Swapping residues in a nanobody against a Lysobacter DUF7336 protein

The target is a DUF7336 domain-containing protein from Lysobacter: MSKVFILHHLHVVPGGDEDVKLLGVYNSDSRAREAVARFNKQLGFRDLPGIVAPGSETVEGFHITEYELDEDVQGWADGYVSG

The starting nanobody, numbered sequentially rather than by an antibody scheme, is: QVQLVESGGGLVQAGGSLRLSCAASGRTLRPITMAWFRQAPGKEREFVAAVNIFGPIRYADSVKGRFTISRDNAKNTVFLQMNSLKPEDTAVYYCAAVYYSTRDFRPEDFDYWGQGTQVTVSS

Computed backbone of the complex, before any changes:
Amino acid sequence: MSKVFILHHLHVVPGGDEDVKLLGVYNSDSRAREAVARFNKQLGFRDLPGIVAPGSETVEGFHITEYELDEDVQGWADGYVSG
Amino acid sequence: QVQLVESGGGLVQAGGSLRLSCAASGRTLRPITMAWFRQAPGKEREFVAAVNIFGPIRYADSVKGRFTISRDNAKNTVFLQMNSLKPEDTAVYYCAAVYYSTRDFRPEDFDYWGQGTQVTVSS
Repeated sequence: MSKVFILHHLHVVPGGDEDVKLLGVYNSDSRAREAVARFNKQLGFRDLPGIVAPGSETVEGFHITEYELDEDVQGWADGYVSG
Repeated sequence: QVQLVESGGGLVQAGGSLRLSCAASGRTLRPITMAWFRQAPGKEREFVAAVNIFGPIRYADSVKGRFTISRDNAKNTVFLQMNSLKPEDTAVYYCAAVYYSTRDFRPEDFDYWGQGTQVTVSS
């Protein structure tokens, strides 16, 4: 199985901007959840300690996302850098 | 509430190309996952492609190598570039969105839907 699980934390700051932190890369969902258990006690994360899932009332918190190894993450309309 | 508006559908000859667009509006936060589904007459709505704001992309096996999903960095817009179109691709194409990461791309996993755009591929 060539999949990894990436853990991000999303916080919406005053003004509506998103603060997204990459916290780790794990070889299983359970390893990522163990990492959530470590991070959700820390200052800056413990106020938004949940894993965002179906039924969640907010997008803020931890996000576990499955990636294929050796696959490009191609969601860009172009590769242009404007600033 | 989020509104999704598709555009770019039409009639095209087999082997041709179309580019679909889906714009999300109504909330300042962009959806976590945006996807394309399609439905041919008499069939169930089926998954085509999805993109997640954290990076992952998924395609249905039937469109891999022919369709490309992408997004506009500056806007809440997702595109579906459809190349090498076949009559079997004829369907109403729907944009869908949800505010979490999903690994199962079933219609019931998506909370918001567009009105659909017709794509017709003639032989």

All structures and binding effects described here are predicted by computation, and none has been measured.

The first mutant, I32F, changes the nanobody's Ile32, a CDR1 residue resting against target His63. It underperforms the starting design in silico, so the start remains the incumbent, the design to beat. No reliable bound pose emerges, possibly because a rigid aromatic ring fits poorly where the compact, branched isoleucine sits.

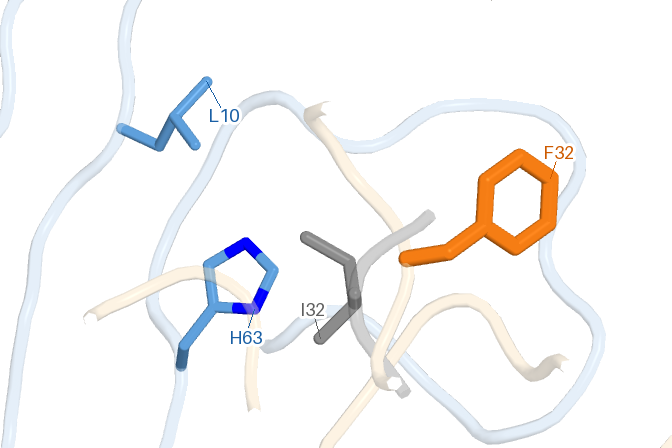
I32F near target Leu10 and His63, with the old side chain in gray, the new one in orange and target residues in blue. In every panel, a dashed line is a polar contact in that particular model; the discussion ignores those that don't recur across predictions.

Y100M replaces Tyr100 in CDR3, which lies against Ala53 and Pro54 in a target loop. The swap is expected to hurt and is dropped. The complex cannot be modelled with confidence; methionine is hydrophobic, but may be too slender and flexible to settle on this loop.

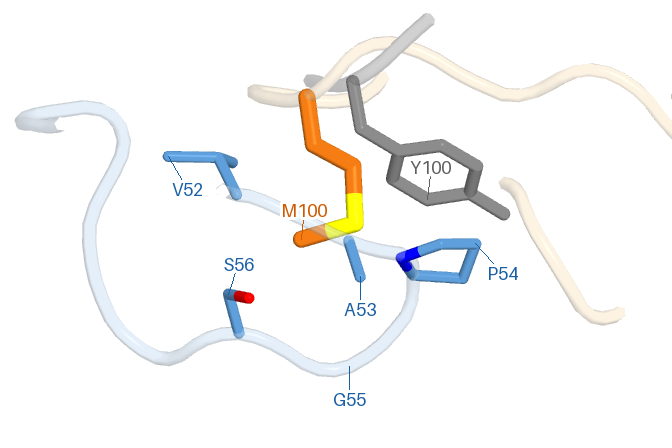
Y100M beside the target loop from Val52 to Ser56.

V98A+Y99N alters neighbors in CDR3. Val98 has no lasting contact with the target, while Tyr99 leans on target Val59. The pair outperforms the incumbent by a wide margin in silico and takes its place. Ala98 still makes no lasting contact, but Asn99 hydrogen-bonds to the backbone of target Ser56 and touches Thr58 and Val59. The nanobody's Ser101 gains contact with target Thr65, and its Asp111 bonds to the backbone of target Gly55, while its Leu29 and Arg103 leave target Val12 and Glu66, respectively. A small amide plausibly suits the loop's exposed backbone, though the credit cannot be divided between the swaps.

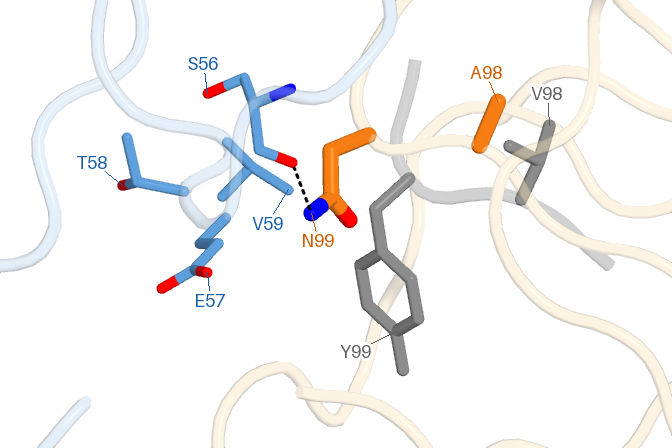
V98A+Y99N with target Ser56, Glu57, Thr58 and Val59.

F54S+R103N involves both CDR2 and CDR3. Phe54 sits against target His8, Val20 and His63, with a backbone hydrogen bond to Tyr67. The nanobody's Arg103 touches target Phe5 and forms a salt bridge with Asp29. This mutant is expected to hurt badly and is set aside. It yields no dependable pose. Serine cannot cover the ring's surface and asparagine lacks arginine's reach and charge, so either could be responsible.

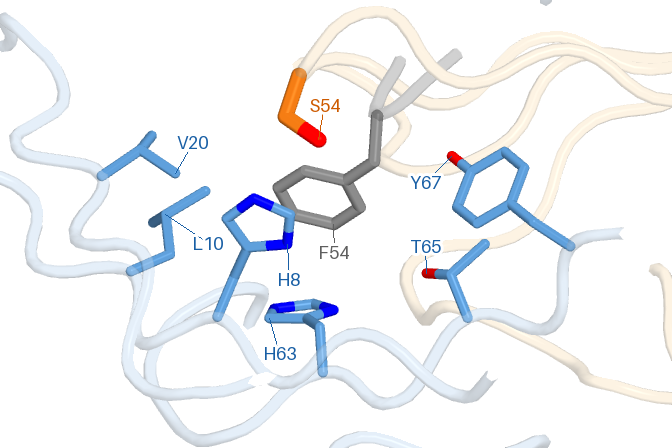
F54S among target His8, Leu10, Val20, His63, Thr65 and Tyr67.

P56A changes the CDR2 proline that nestles against target Thr65 and Tyr67. In silico it underperforms severely, and the incumbent stays. Ala56 keeps Tyr67 but loses Thr65, and the nanobody's Asn99 slips off target Thr58. New contacts, from its Leu29 to target Val12 and Val59 and from its Tyr59 to target Gln74, do not compensate. Proline probably supplies both a close fit and a backbone restraint that shapes CDR2.

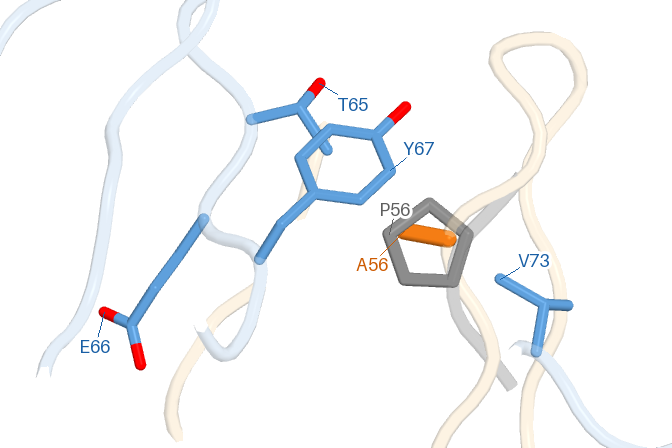
P56A with target Thr65, Glu66, Tyr67 and Val73.

Next door, I57M replaces an isoleucine that touches target Gln74. The swap is expected to help and is carried forward. Met57 reaches target Val73 as well as Gln74, and the nanobody's Gly55 gains a backbone-to-backbone hydrogen bond with Gln74. The longer, unbranched side chain may let CDR2 lie more closely along this loop.

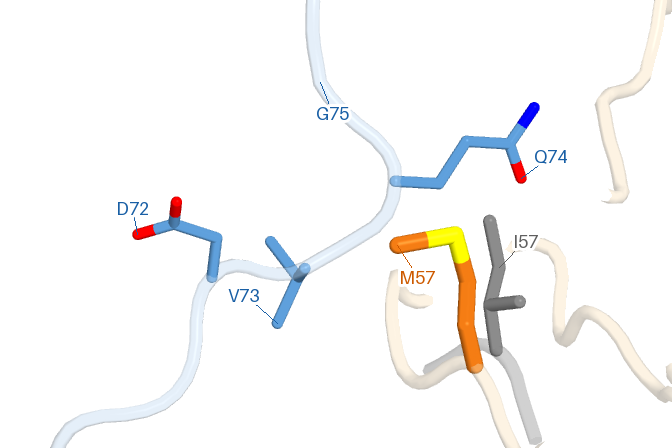
I57M beside target Asp72, Val73, Gln74 and Gly75.

P56L puts leucine in place of the proline against target Thr65 and Tyr67. It heavily underperforms the incumbent in silico and is discarded. No convincing complex is predicted. With both a smaller and a larger hydrophobic residue faring poorly, proline's shape seems to matter more than its greasiness.

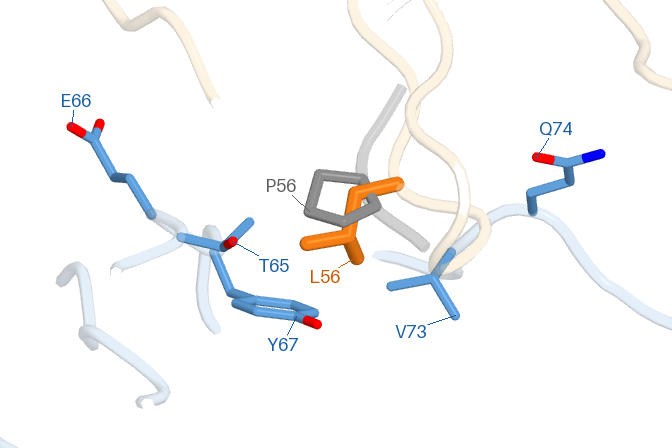
P56L laid onto the earlier design's pose, with target Thr65, Glu66, Tyr67, Val73 and Gln74.

I32Q returns to Ile32, which in the incumbent touches target Val59 as well as His63. The swap is expected to hurt greatly and is not kept. The binding pose is uncertain. Glutamine is polar and flexible, and together with the phenylalanine result this suggests that the spot prefers a compact hydrocarbon side chain.

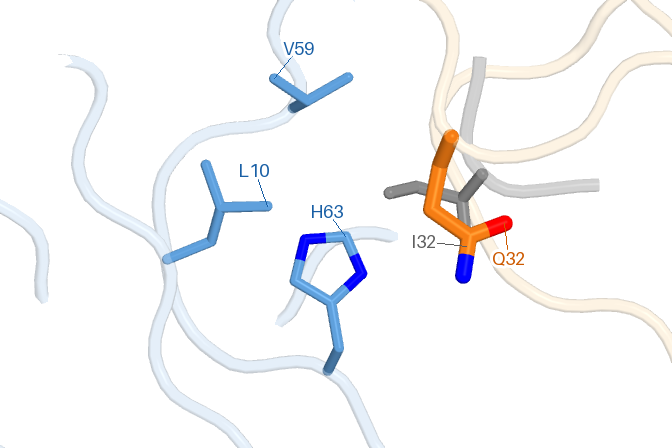
I32Q near target Leu10, Val59 and His63.

R30G removes the CDR1 arginine that forms a salt bridge with target Glu18. The mutant performs about level with the incumbent in silico, so Arg30 stays. Gly30 only grazes target Val59, while the nanobody's Leu29 picks up target Leu10 and Glu18. Either the salt bridge contributes little, as is common for those exposed to water, or the leucine makes up for it.

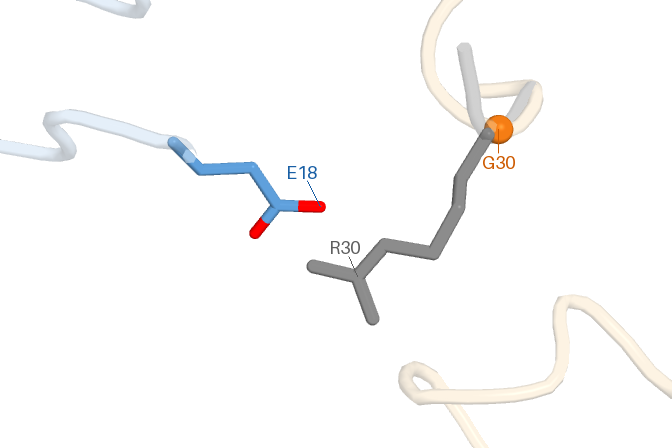
R30G and target Glu18.

Y100E+R103K changes Tyr100, now against target Val52, Ala53 and Pro54, along with Arg103, which holds target Phe5 and Asp29 and hydrogen-bonds to the backbone of Ile64. The pair underperforms drastically in silico and is dropped. No trustworthy pose results. Glutamate would bring a charge to a nonpolar patch, while lysine keeps arginine's charge but lacks its flat, versatile hydrogen-bonding group. Either might explain the result.

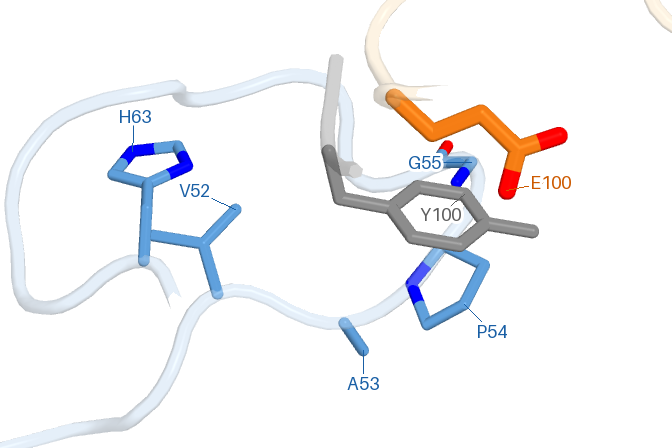
Y100E with target Val52, Ala53, Pro54, Gly55 and His63.

V51P alters a valine at the start of the nanobody's CDR2 that contacts target Gln74. It is expected to hurt substantially, leaving the incumbent in place. The mutant has no well-defined placement on the target. Proline lacks a backbone NH and may distort the strand leading into CDR2.

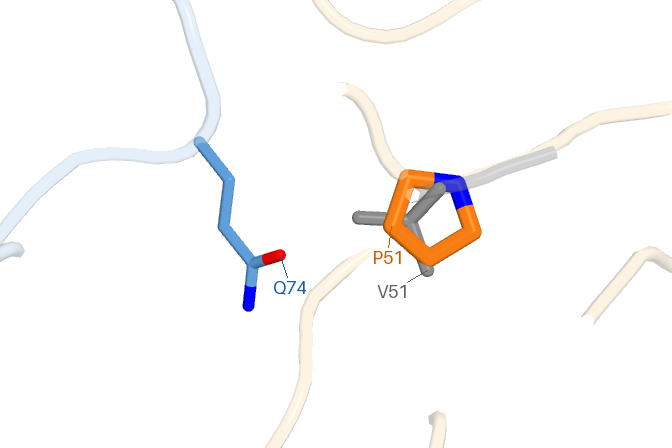
V51P laid onto the earlier design's pose, with target Gln74.

I53F enlarges a CDR2 isoleucine that only brushes target Leu10. This mutant outperforms the incumbent in silico and replaces it. Phe53 spreads across target Leu10, Glu18 and Val20, and the nanobody's Gln1 gains a hydrogen bond to target Glu57. The ring likely covers a partly hydrophobic strand surface that isoleucine could scarcely reach.

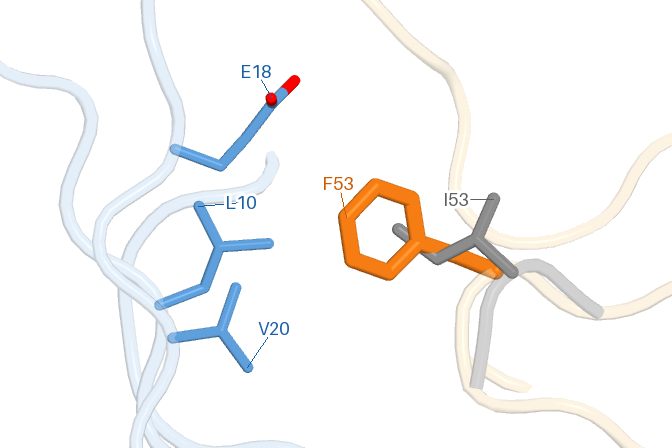
I53F with target Leu10, Glu18 and Val20.

R30L+F54I replaces the arginine paired with target Glu18 and the phenylalanine against target His8, Val20 and His63. The combination is expected to hurt sharply and is set aside. Its pose cannot be predicted reliably. Since glycine is tolerated at position 30, suspicion falls on losing the Phe54 ring, although leucine could cause trouble of its own.

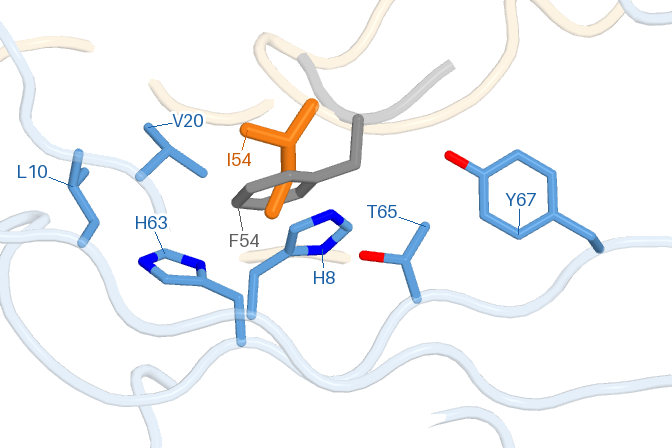
F54I among target His8, Leu10, Val20, His63, Thr65 and Tyr67.

P31I changes a CDR1 proline that has only glancing contact with target Val59. In silico it underperforms by a large margin and is not retained. Ile31 finds no stable partner, the nanobody's Gln1 loses target Glu57, and its Phe53 loses target Leu10. Proline's own contact hardly explains such a drop, so it may instead be holding CDR1 in a shape that positions nearby residues.

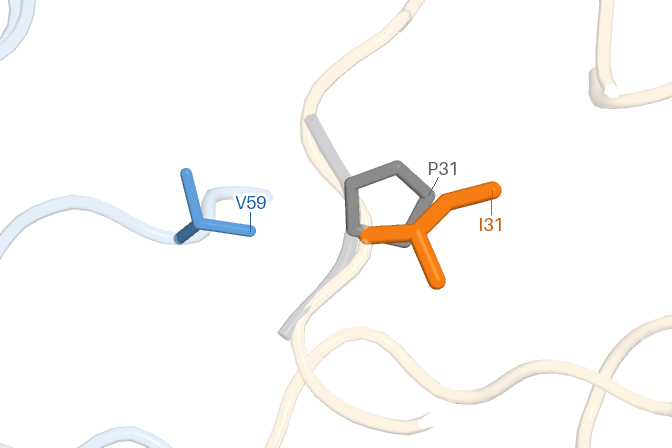
P31I and target Val59.

P56T tries a small polar residue in place of the proline on target Thr65 and Tyr67. It is expected to hurt a great deal, so the incumbent stands. Like alanine, Thr56 keeps only Tyr67. The nanobody's Gly55 loses its backbone bond to target Gln74, and its Gln1 loses target Glu57. Its Met57, Tyr59 and Arg103 gain target Trp76, Gln74 and Glu66, respectively, to no avail. This again points to proline's ring setting the fit of CDR2.

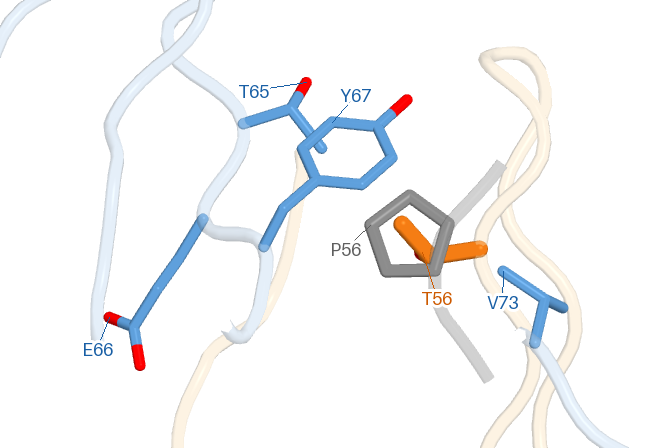
P56T with target Thr65, Glu66, Tyr67 and Val73.

F53Y+Y100I changes Phe53, on target Leu10, Glu18 and Val20, and Tyr100, on target Val52, Ala53 and Pro54. The pair is expected to make little difference, and the incumbent is kept. Tyr53 retains Leu10 and Val20 but not Glu18, and Ile100 touches the same residues as the tyrosine it replaces. The nanobody's Asp111 loses its bond to target Gly55. Position 100 apparently need not be aromatic, and branched isoleucine may fit better than methionine, though the backgrounds differ and these paired swaps could offset each other.

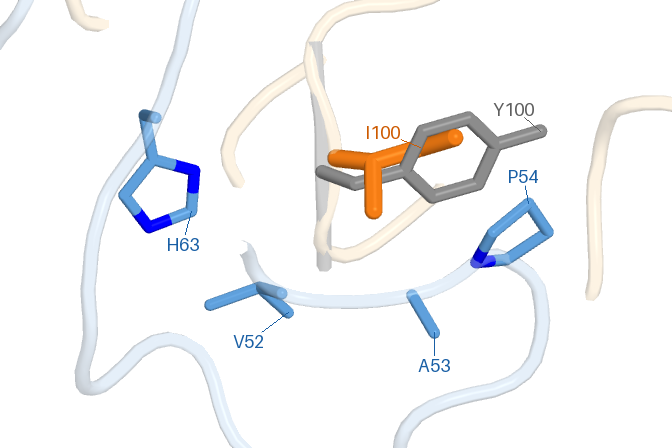
Y100I with target Val52, Ala53, Pro54 and His63.

F54H+D111E alters Phe54, against target His8, Val20 and His63, and the CDR3 aspartate that bonds to the backbone of target Gly55. The mutant strongly underperforms in silico and is discarded. No credible pose is found. Histidine is smaller and more polar than phenylalanine, and glutamate may overshoot the backbone. The previous mutant loses the Asp111 bond without evident harm, making position 54 the likelier, though unproven, cause.

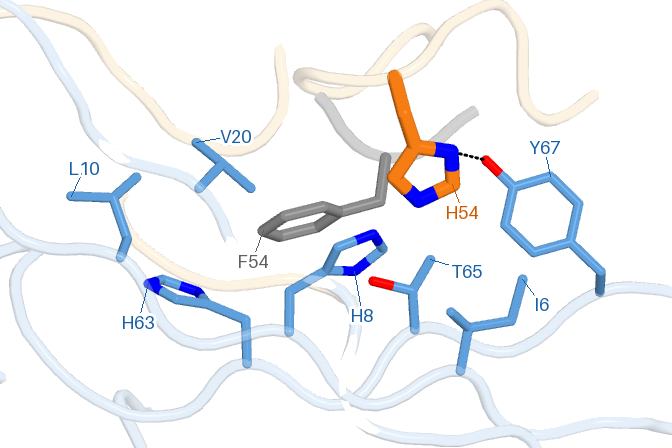
F54H among target Ile6, His8, Leu10, Val20, His63, Thr65 and Tyr67.

The best design overall carries I53F+I57M+V98A+Y99N. It far outperforms the start in silico, and its interface is predicted with confidence. Its sequence is: QVQLVESGGGLVQAGGSLRLSCAASGRTLRPITMAWFRQAPGKEREFVAAVNFFGPMRYADSVKGRFTISRDNAKNTVFLQMNSLKPEDTAVYYCAAANYSTRDFRPEDFDYWGQGTQVTVSS

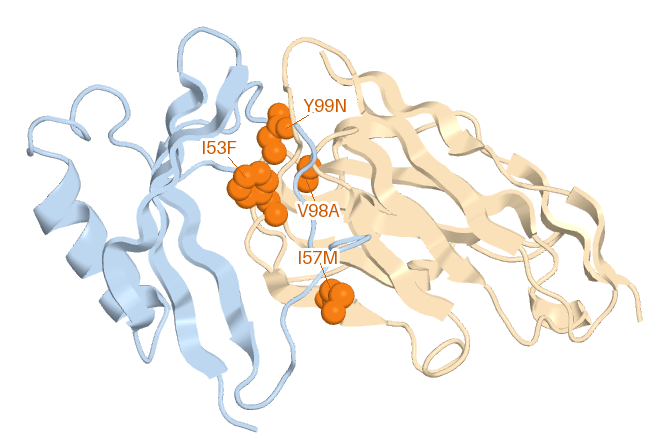
The whole final complex, with the target in pale blue, the nanobody in pale orange and side chains that differ from the start as orange spheres.

Against this target, the predictions favor a CDR2 with aromatic rings at positions 53 and 54, covering target His8, Leu10, Val20 and His63. They favor proline at 56 against target Thr65 and Tyr67, and methionine over isoleucine at 57, where the loop meets target Gln74. In CDR3 they favor Asn99, together with Ala98, for bonding to the target's loop backbone, and tyrosine or perhaps isoleucine at 100 for target Val52 to Pro54. Arg103, reaching target Phe5, Asp29 and Ile64, looks worth keeping, although it, like Phe54, is only ever changed alongside another residue. In CDR1, compact, hydrophobic Ile32 is preferred, while the Arg30 salt bridge appears dispensable.

The predictions argue against replacing the nanobody's Pro31 or Pro56, introducing proline at 51, and putting a bulky or polar residue at 32. More tentatively, they disfavor a smaller or more polar residue at 54 and methionine or a negative charge at 100.